A minibinder for the chemotaxis protein CheW

The target was CheW from Deferribacterales, an adaptor that couples chemoreceptors to the kinase CheA. The site was a stretch of exposed strands, flanked by a short helix and several loops.

Target sequence: MAVQQYVSFNLASEKYAVDIMYIEEIIRMMEVTHVPRAPEFIEGIINIRGKVIPVVDLKKKLNIGSFSHDNNTRIIIVNIRNKKVGFIVDSVNEVMRIDDNLIDEAPAVTLSMDRSYIKGVAKTNQGLIIIIDIGKVFSSGEENQLYGF

Starting binder, 67 residues: MIPSEKFKNLDRIRIRRHKGNTFLFFFPEDDVDYDDEGDPNVVTWRIDSNFDSTQISYSQYLRYISQ

Backbone model:
Amino acid sequence: MAVQQYVSFNLASEKYAVDIMYIEEIIRMMEVTHVPRAPEFIEGIINIRGKVIPVVDLKKKLNIGSFSHDNNTRIIIVNIRNKKVGFIVDSVNEVMRIDDNLIDEAPAVTLSMDRSYIKGVAKTNQGLIIIIDIGKVFSSGEENQLYGF
Amino acid sequence: MIPSEKFKNLDRIRIRRHKGNTFLFFFPEDDVDYDDEGDPNVVTWRIDSNFDSTQISYSQYLRYISQ
């Protein structure tokens, strides 16, 4: 029985989680430097201790509506196939353990939307949490564009 | 086991991996990385390959990564 560690976070009114193995750092929101002619899905770049990291607004990337930044806004810095990417999220909740056997496949109605980055849904004492495979959020073309940074 | 309550409302976490261990560094709200004694200003946890978690000192972390 595999028990994995996840970081849970919010996008709009829903709870999401990502396997902690992808995460390098979680920081407070900071000013993002716009890059001329960057792909639309890239919000810009940030500099973390001398390293330039592209930043993506995760809510915008997943078409979950408009966002606003406030004191709860965080950037989750992940490593996807040796490329560091920062994801802007509305807030970060906790680090938690989720038994993989408790992750149910998405309901059939949701699967008709063909969202391959959704690993499943976990029922927890905090309610339903949508589990994302962050390694599948980008298309191959988008991933190639990330290497330009 | 790390109680989930200790991970709630986290403002800044650094995560590092070494030889099957995952290390979590929980920083205070400011950006000061070191205390007045020159030690990192951080609460450190180790998650081993069996996913058991233990709070450790920064000195213990340094011993793990120097092996």

All structures and binding effects here were computed rather than measured, and may be mistaken.

The binder's first strand paired with the target's E24 to I26 segment, and its helix lay against target E94 and V95. Each mutant was compared with the parent sequence, meaning the best design so far, and replaced it only if predicted to bind better.

T22I changed a second-strand threonine that had no consistent contact with the target. The mutant was predicted to be an improved binder and was kept. The isoleucine settled against target Q5, I20 and M21, probably covering a hydrophobic patch that the smaller, polar threonine had left open.

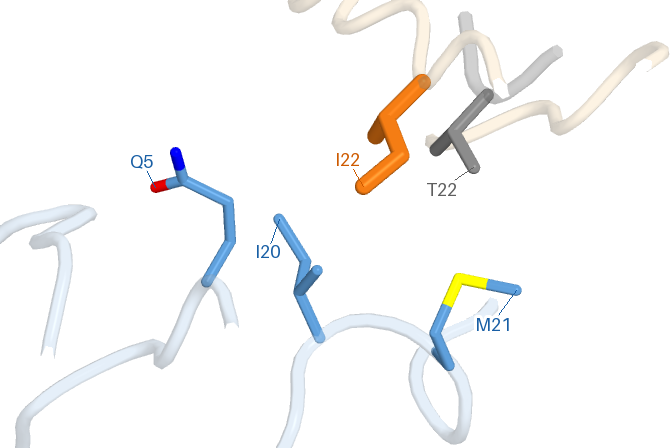
T22I beside target Q5, I20 and M21, with the old side chain gray, the new one orange and target residues blue. Throughout, dashed lines are the polar contacts of just the one model drawn; the discussion ignores those that don't recur across predictions.

F51G removed a fourth-strand ring that rested on target V3, Q5 and R97. The resulting binder was modelled as far tighter, and the mutation was carried forward. Glycine only grazed target Q5, so the contacts do not explain the gain; perhaps the ring had hindered seating elsewhere.

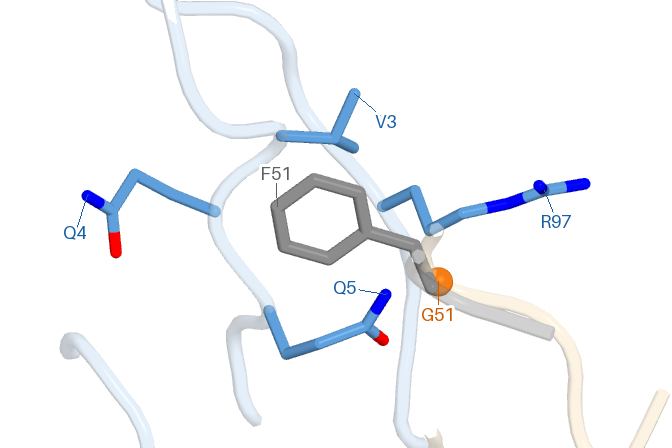
F51G with target V3, Q4, Q5 and R97.

D11P and R17K came together. The loop aspartate had a salt bridge and a backbone hydrogen bond with target R28. The first-strand arginine bonded to the backbone of target I20 and I23, lay against M21 and paired with E24. The combination was predicted to benefit binding, and both were kept. Proline preserved the backbone bond and leaned on R28, while lysine gave up the E24 salt bridge but added a bond to the M21 backbone. A stiffer loop or an amine nested among carbonyls might have helped, but neither mutation was tested alone.

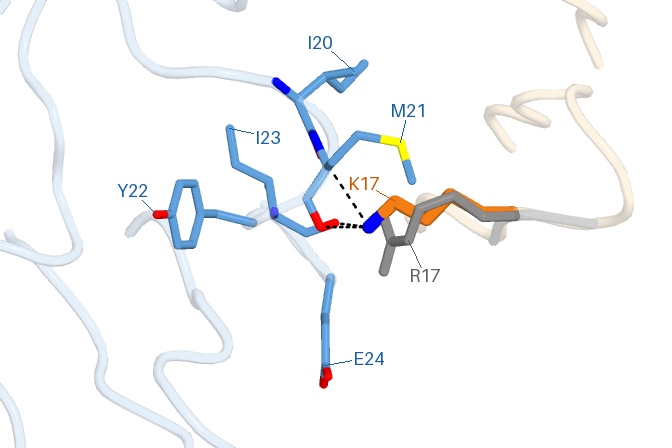
R17K with target I20, M21, I23 and E24.

D30I replaced a loop aspartate that brushed target R28. The mutant behaved as a compromised binder in the prediction. Isoleucine lay against R28 and made a backbone hydrogen bond to target R49, but binder V32 lost its hold on target I27 and M30. That shift, or losing an acid near arginine, may have been the cost.

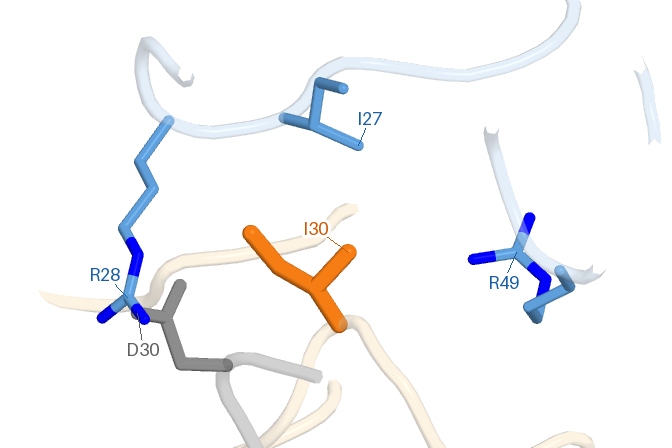
D30I with target I27, R28 and R49.

N50R altered a loop residue with a backbone hydrogen bond to target R97. The result was computed to bind about as tightly as the parent sequence. Arginine only skimmed target V3 and R97, suggesting that the lost bond mattered little.

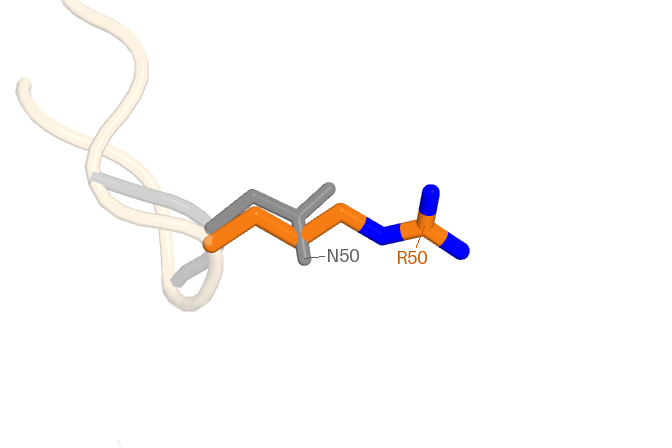
N50R, with no target residue near enough to show.

S4T and D30E changed a helix serine lightly touching target N93 and E94, and the loop aspartate near target R28. Together they were predicted to be neutral. Threonine stayed peripheral, and glutamate formed a salt bridge with R28 that was perhaps too exposed to add much.

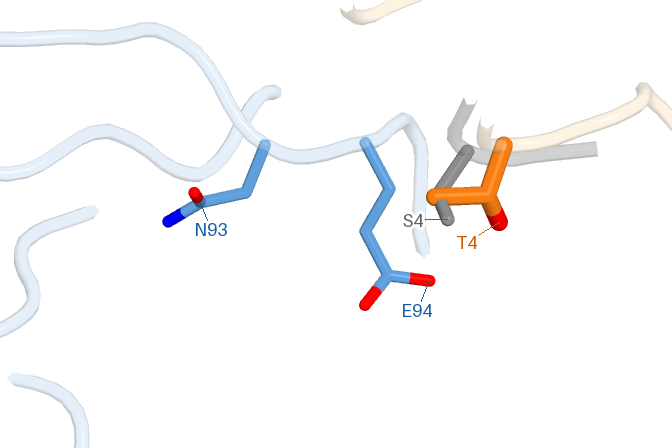
S4T with target N93 and E94.

I47N replaced a third-strand isoleucine that sat against target Q5. The mutant was modelled as a severely compromised binder. Asparagine lost that contact and scarcely reached target R97, while binder I13 stopped packing against target I26. The hydrophobic side chain probably helped seat the whole sheet.

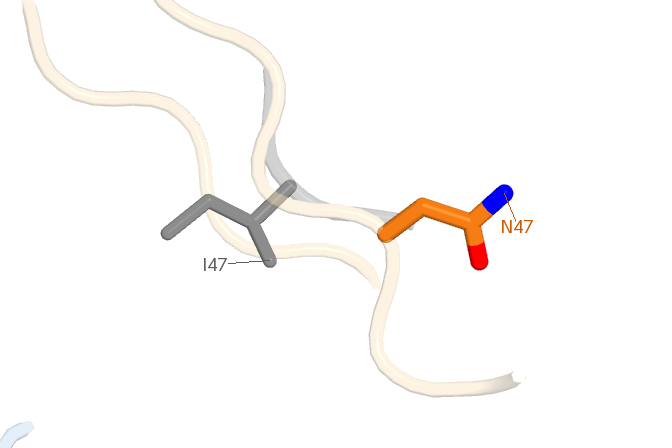
I47N, with the old binder laid onto the new pose and no target residue near enough to show.

D30E was then made alone, lengthening the acid that grazed target R28. Computed binding was about as tight as that of the parent sequence. The salt bridge appeared again, so either acid seemed to suit this position better than isoleucine.

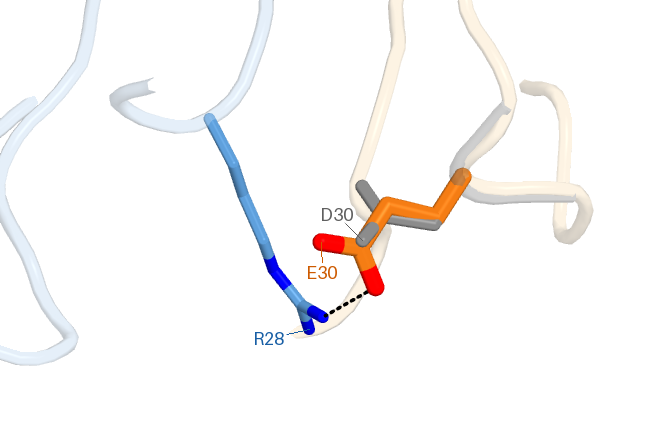
D30E with target R28.

R14K changed a first-strand arginine lying near the like charge of target R49. The mutation was predicted to be neutral. Lysine rested against target E25 but remained close to R49, presumably leaving any repulsion intact.

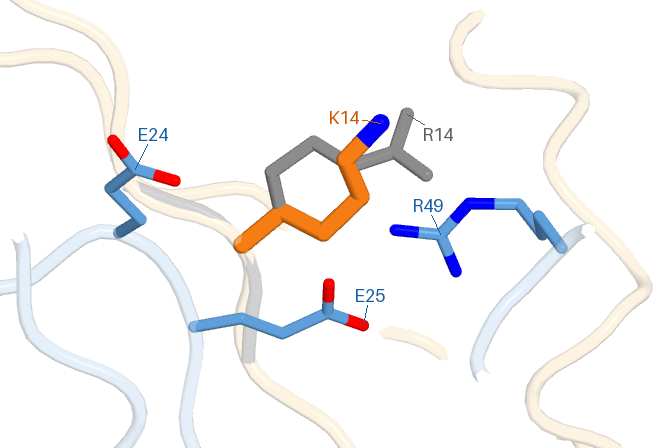
R14K with target E24, E25 and R49.

K6L replaced a helix lysine that made no lasting target contact. The mutant was modelled as an improved binder and became the parent sequence. Leucine made no lasting contact either, but binder I2 and I47 now met target V95. The effect was probably indirect, perhaps through the positioning of the helix.

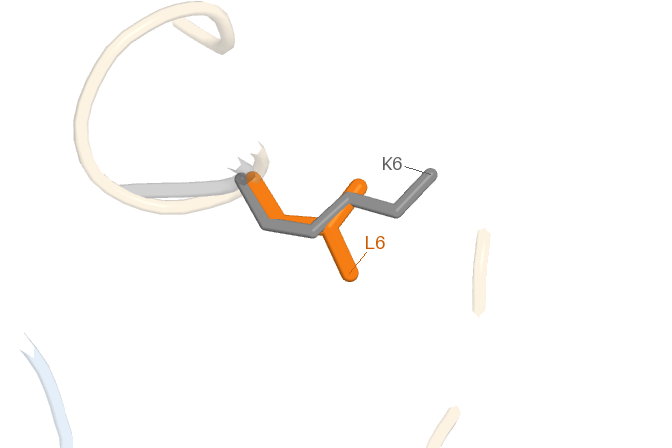
K6L, with no target residue near enough to show.

S49K changed a loop serine that just reached target V3. Predicted binding was about as tight as before. Lysine found no stable partner on the target and probably faced solvent.

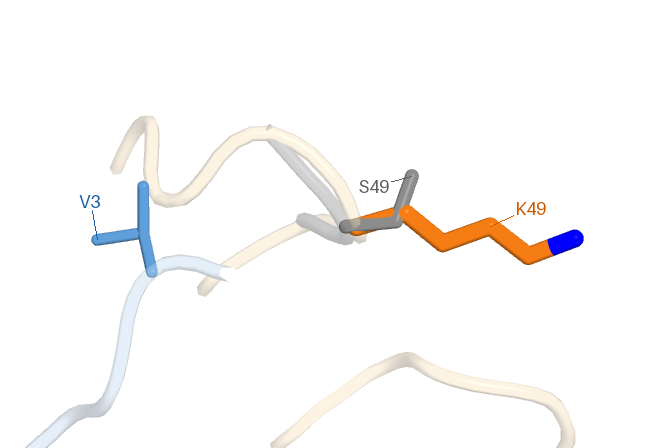
S49K with target V3.

K17L replaced the first-strand lysine bonded to the backbone of target I20, M21 and I23. It was predicted to be strongly detrimental. Leucine still lay against M21 but could not make those bonds, and binder I22 and V32 also lost packing. This pocket apparently needed a hydrogen-bond donor, which both lysine and arginine had supplied.

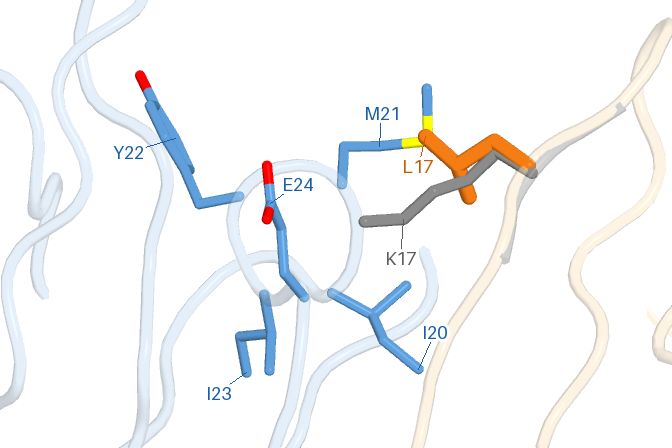
K17L with target I20, M21 and I23.

D48A trimmed a third-strand aspartate with no regular target contact. In the model, the mutant was equivalent to the parent sequence. Alanine likewise stayed off the interface, and binder I2 and I47 slipped from target V95 at no evident cost, casting doubt on those contacts as the explanation for K6L.

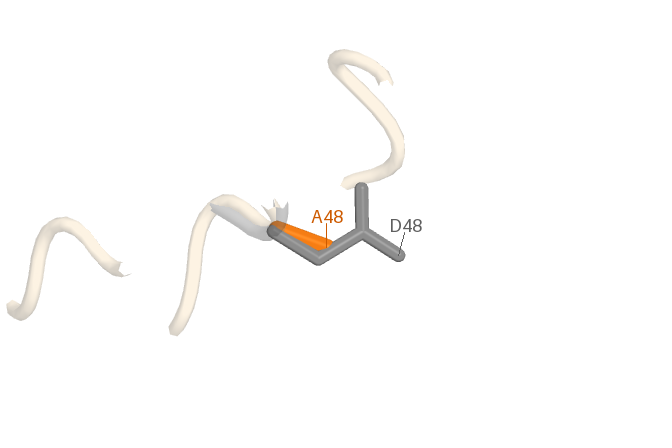
D48A, with no target residue near enough to show.

I15V shortened a first-strand residue that contacted target I20 and I23 and paired with the backbone of E24. The mutant was expected to bind about as tightly as the parent sequence. Valine preserved all of this, and binder L24 now reached target I20, possibly compensating for the lost carbon.

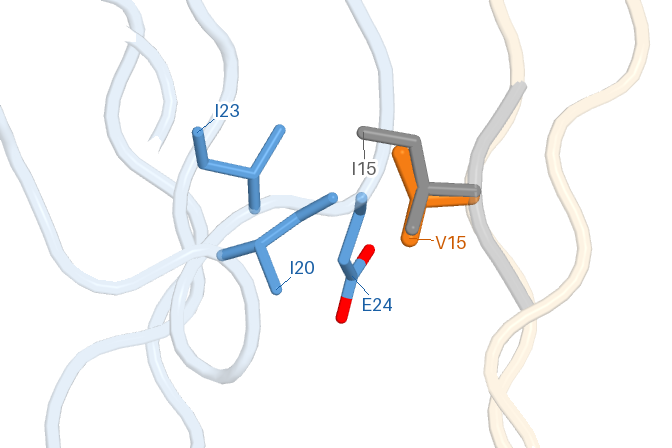
I15V with target I20, I23 and E24.

F7H and S49T changed the helix phenylalanine lying across target N93, E94 and V95, and the loop serine near target V3. The pair was predicted to be detrimental. Histidine retained E94 and V95 and bonded to the V95 backbone, but lost its packing against N93; threonine made no persistent contact. The more polar ring was the likelier cause, though this mutant could not separate the two.

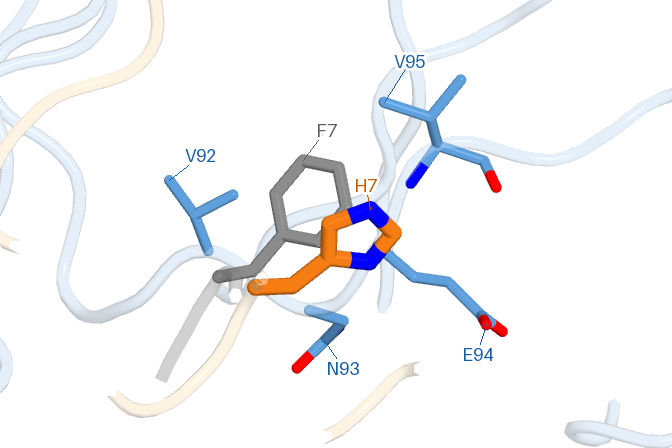
F7H with target V92, N93, E94 and V95.

F7A, made alone, removed that same ring from target N93, E94 and V95. The mutant was computed to be a compromised binder. Alanine only brushed N93 and E94, and new packing by binder S4 and L24 apparently could not replace a large hydrophobic side chain.

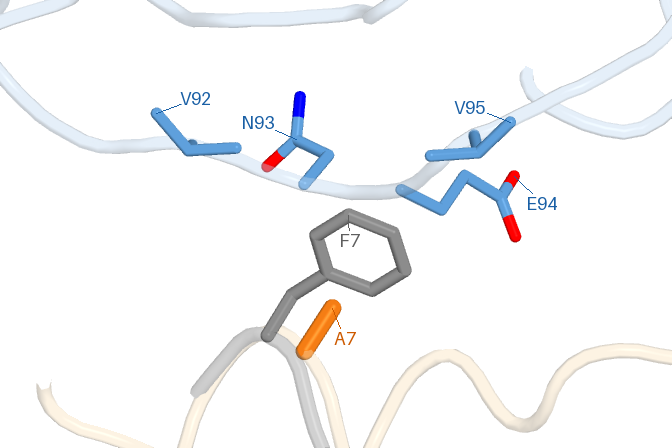
F7A with target V92, N93, E94 and V95.

S49P returned to the loop serine at the edge of target V3. Modelled binding was about as tight as that of the parent sequence. Proline did not engage the target, and as with lysine, the loop seemed to tolerate the change.

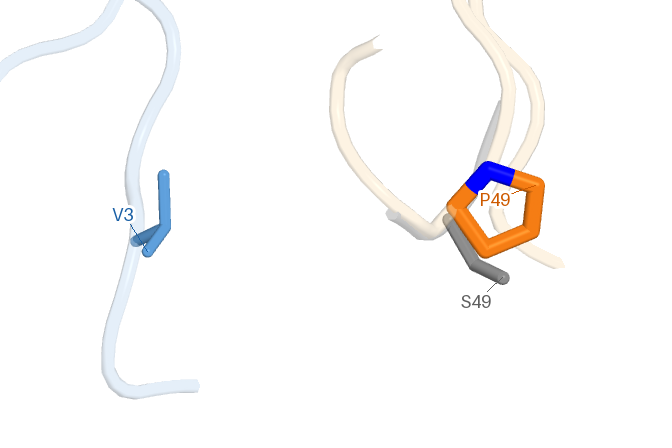
S49P with target V3.

L10I altered a loop leucine in slight contact with target R74. It was predicted to be neutral. Isoleucine gained a backbone hydrogen bond to R74 while binder K8 lost its own, plausibly an even exchange.

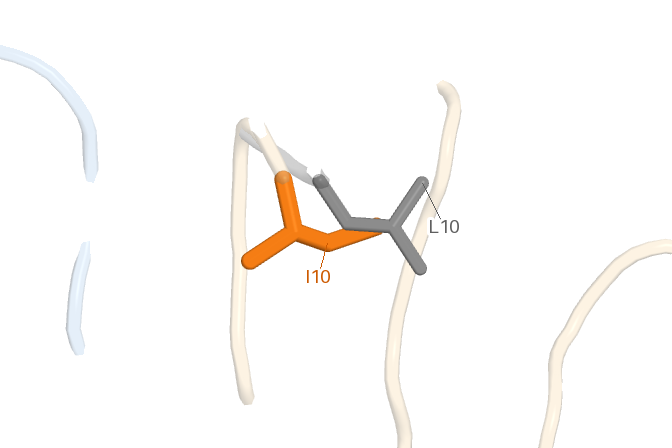
L10I, with no target residue near enough to show.

The best design was the K6L mutant, which also carried D11P, R17K, T22I and F51G. It was predicted to bind far better than the start, with a confidently modelled interface.

Final sequence: MIPSELFKNLPRIRIRKHKGNIFLFFFPEDDVDYDDEGDPNVVTWRIDSNGDSTQISYSQYLRYISQ

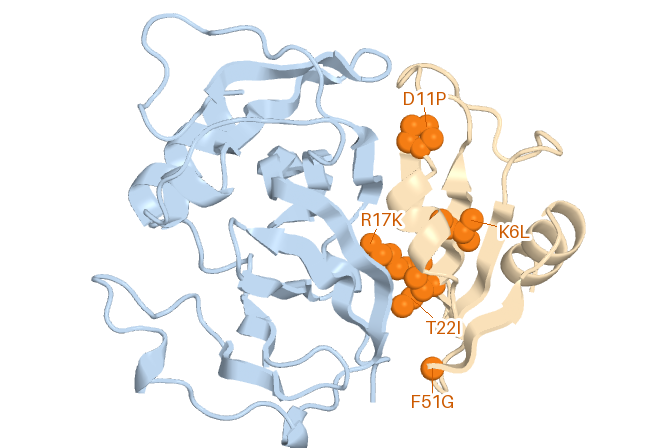
The final complex, with the target pale blue, the binder pale orange and side chains that differ from the start as orange spheres.

The predictions favored a binder that paired its first strand with target E24 and I26, through binder positions 15 and 13, with isoleucine or valine at 15. They favored a donor such as lysine at binder 17 for the backbone of target I20, M21 and I23. Hydrophobic side chains carried much of the rest: binder I22 against target Q5, I20 and M21, binder I47 against target Q5, and binder F7 across target N93 to V95. Near target R28, either acid served at binder 30, and proline fitted at 11, although its own contribution was unresolved.

Within the binder, the models also preferred glycine to phenylalanine at 51 and leucine to lysine at 6, and tolerated the changes tried at 48 to 50. They argued against removing the donor at 17, making 47 polar, stripping the ring from 7, or trading the acid at 30 for a hydrophobic side chain.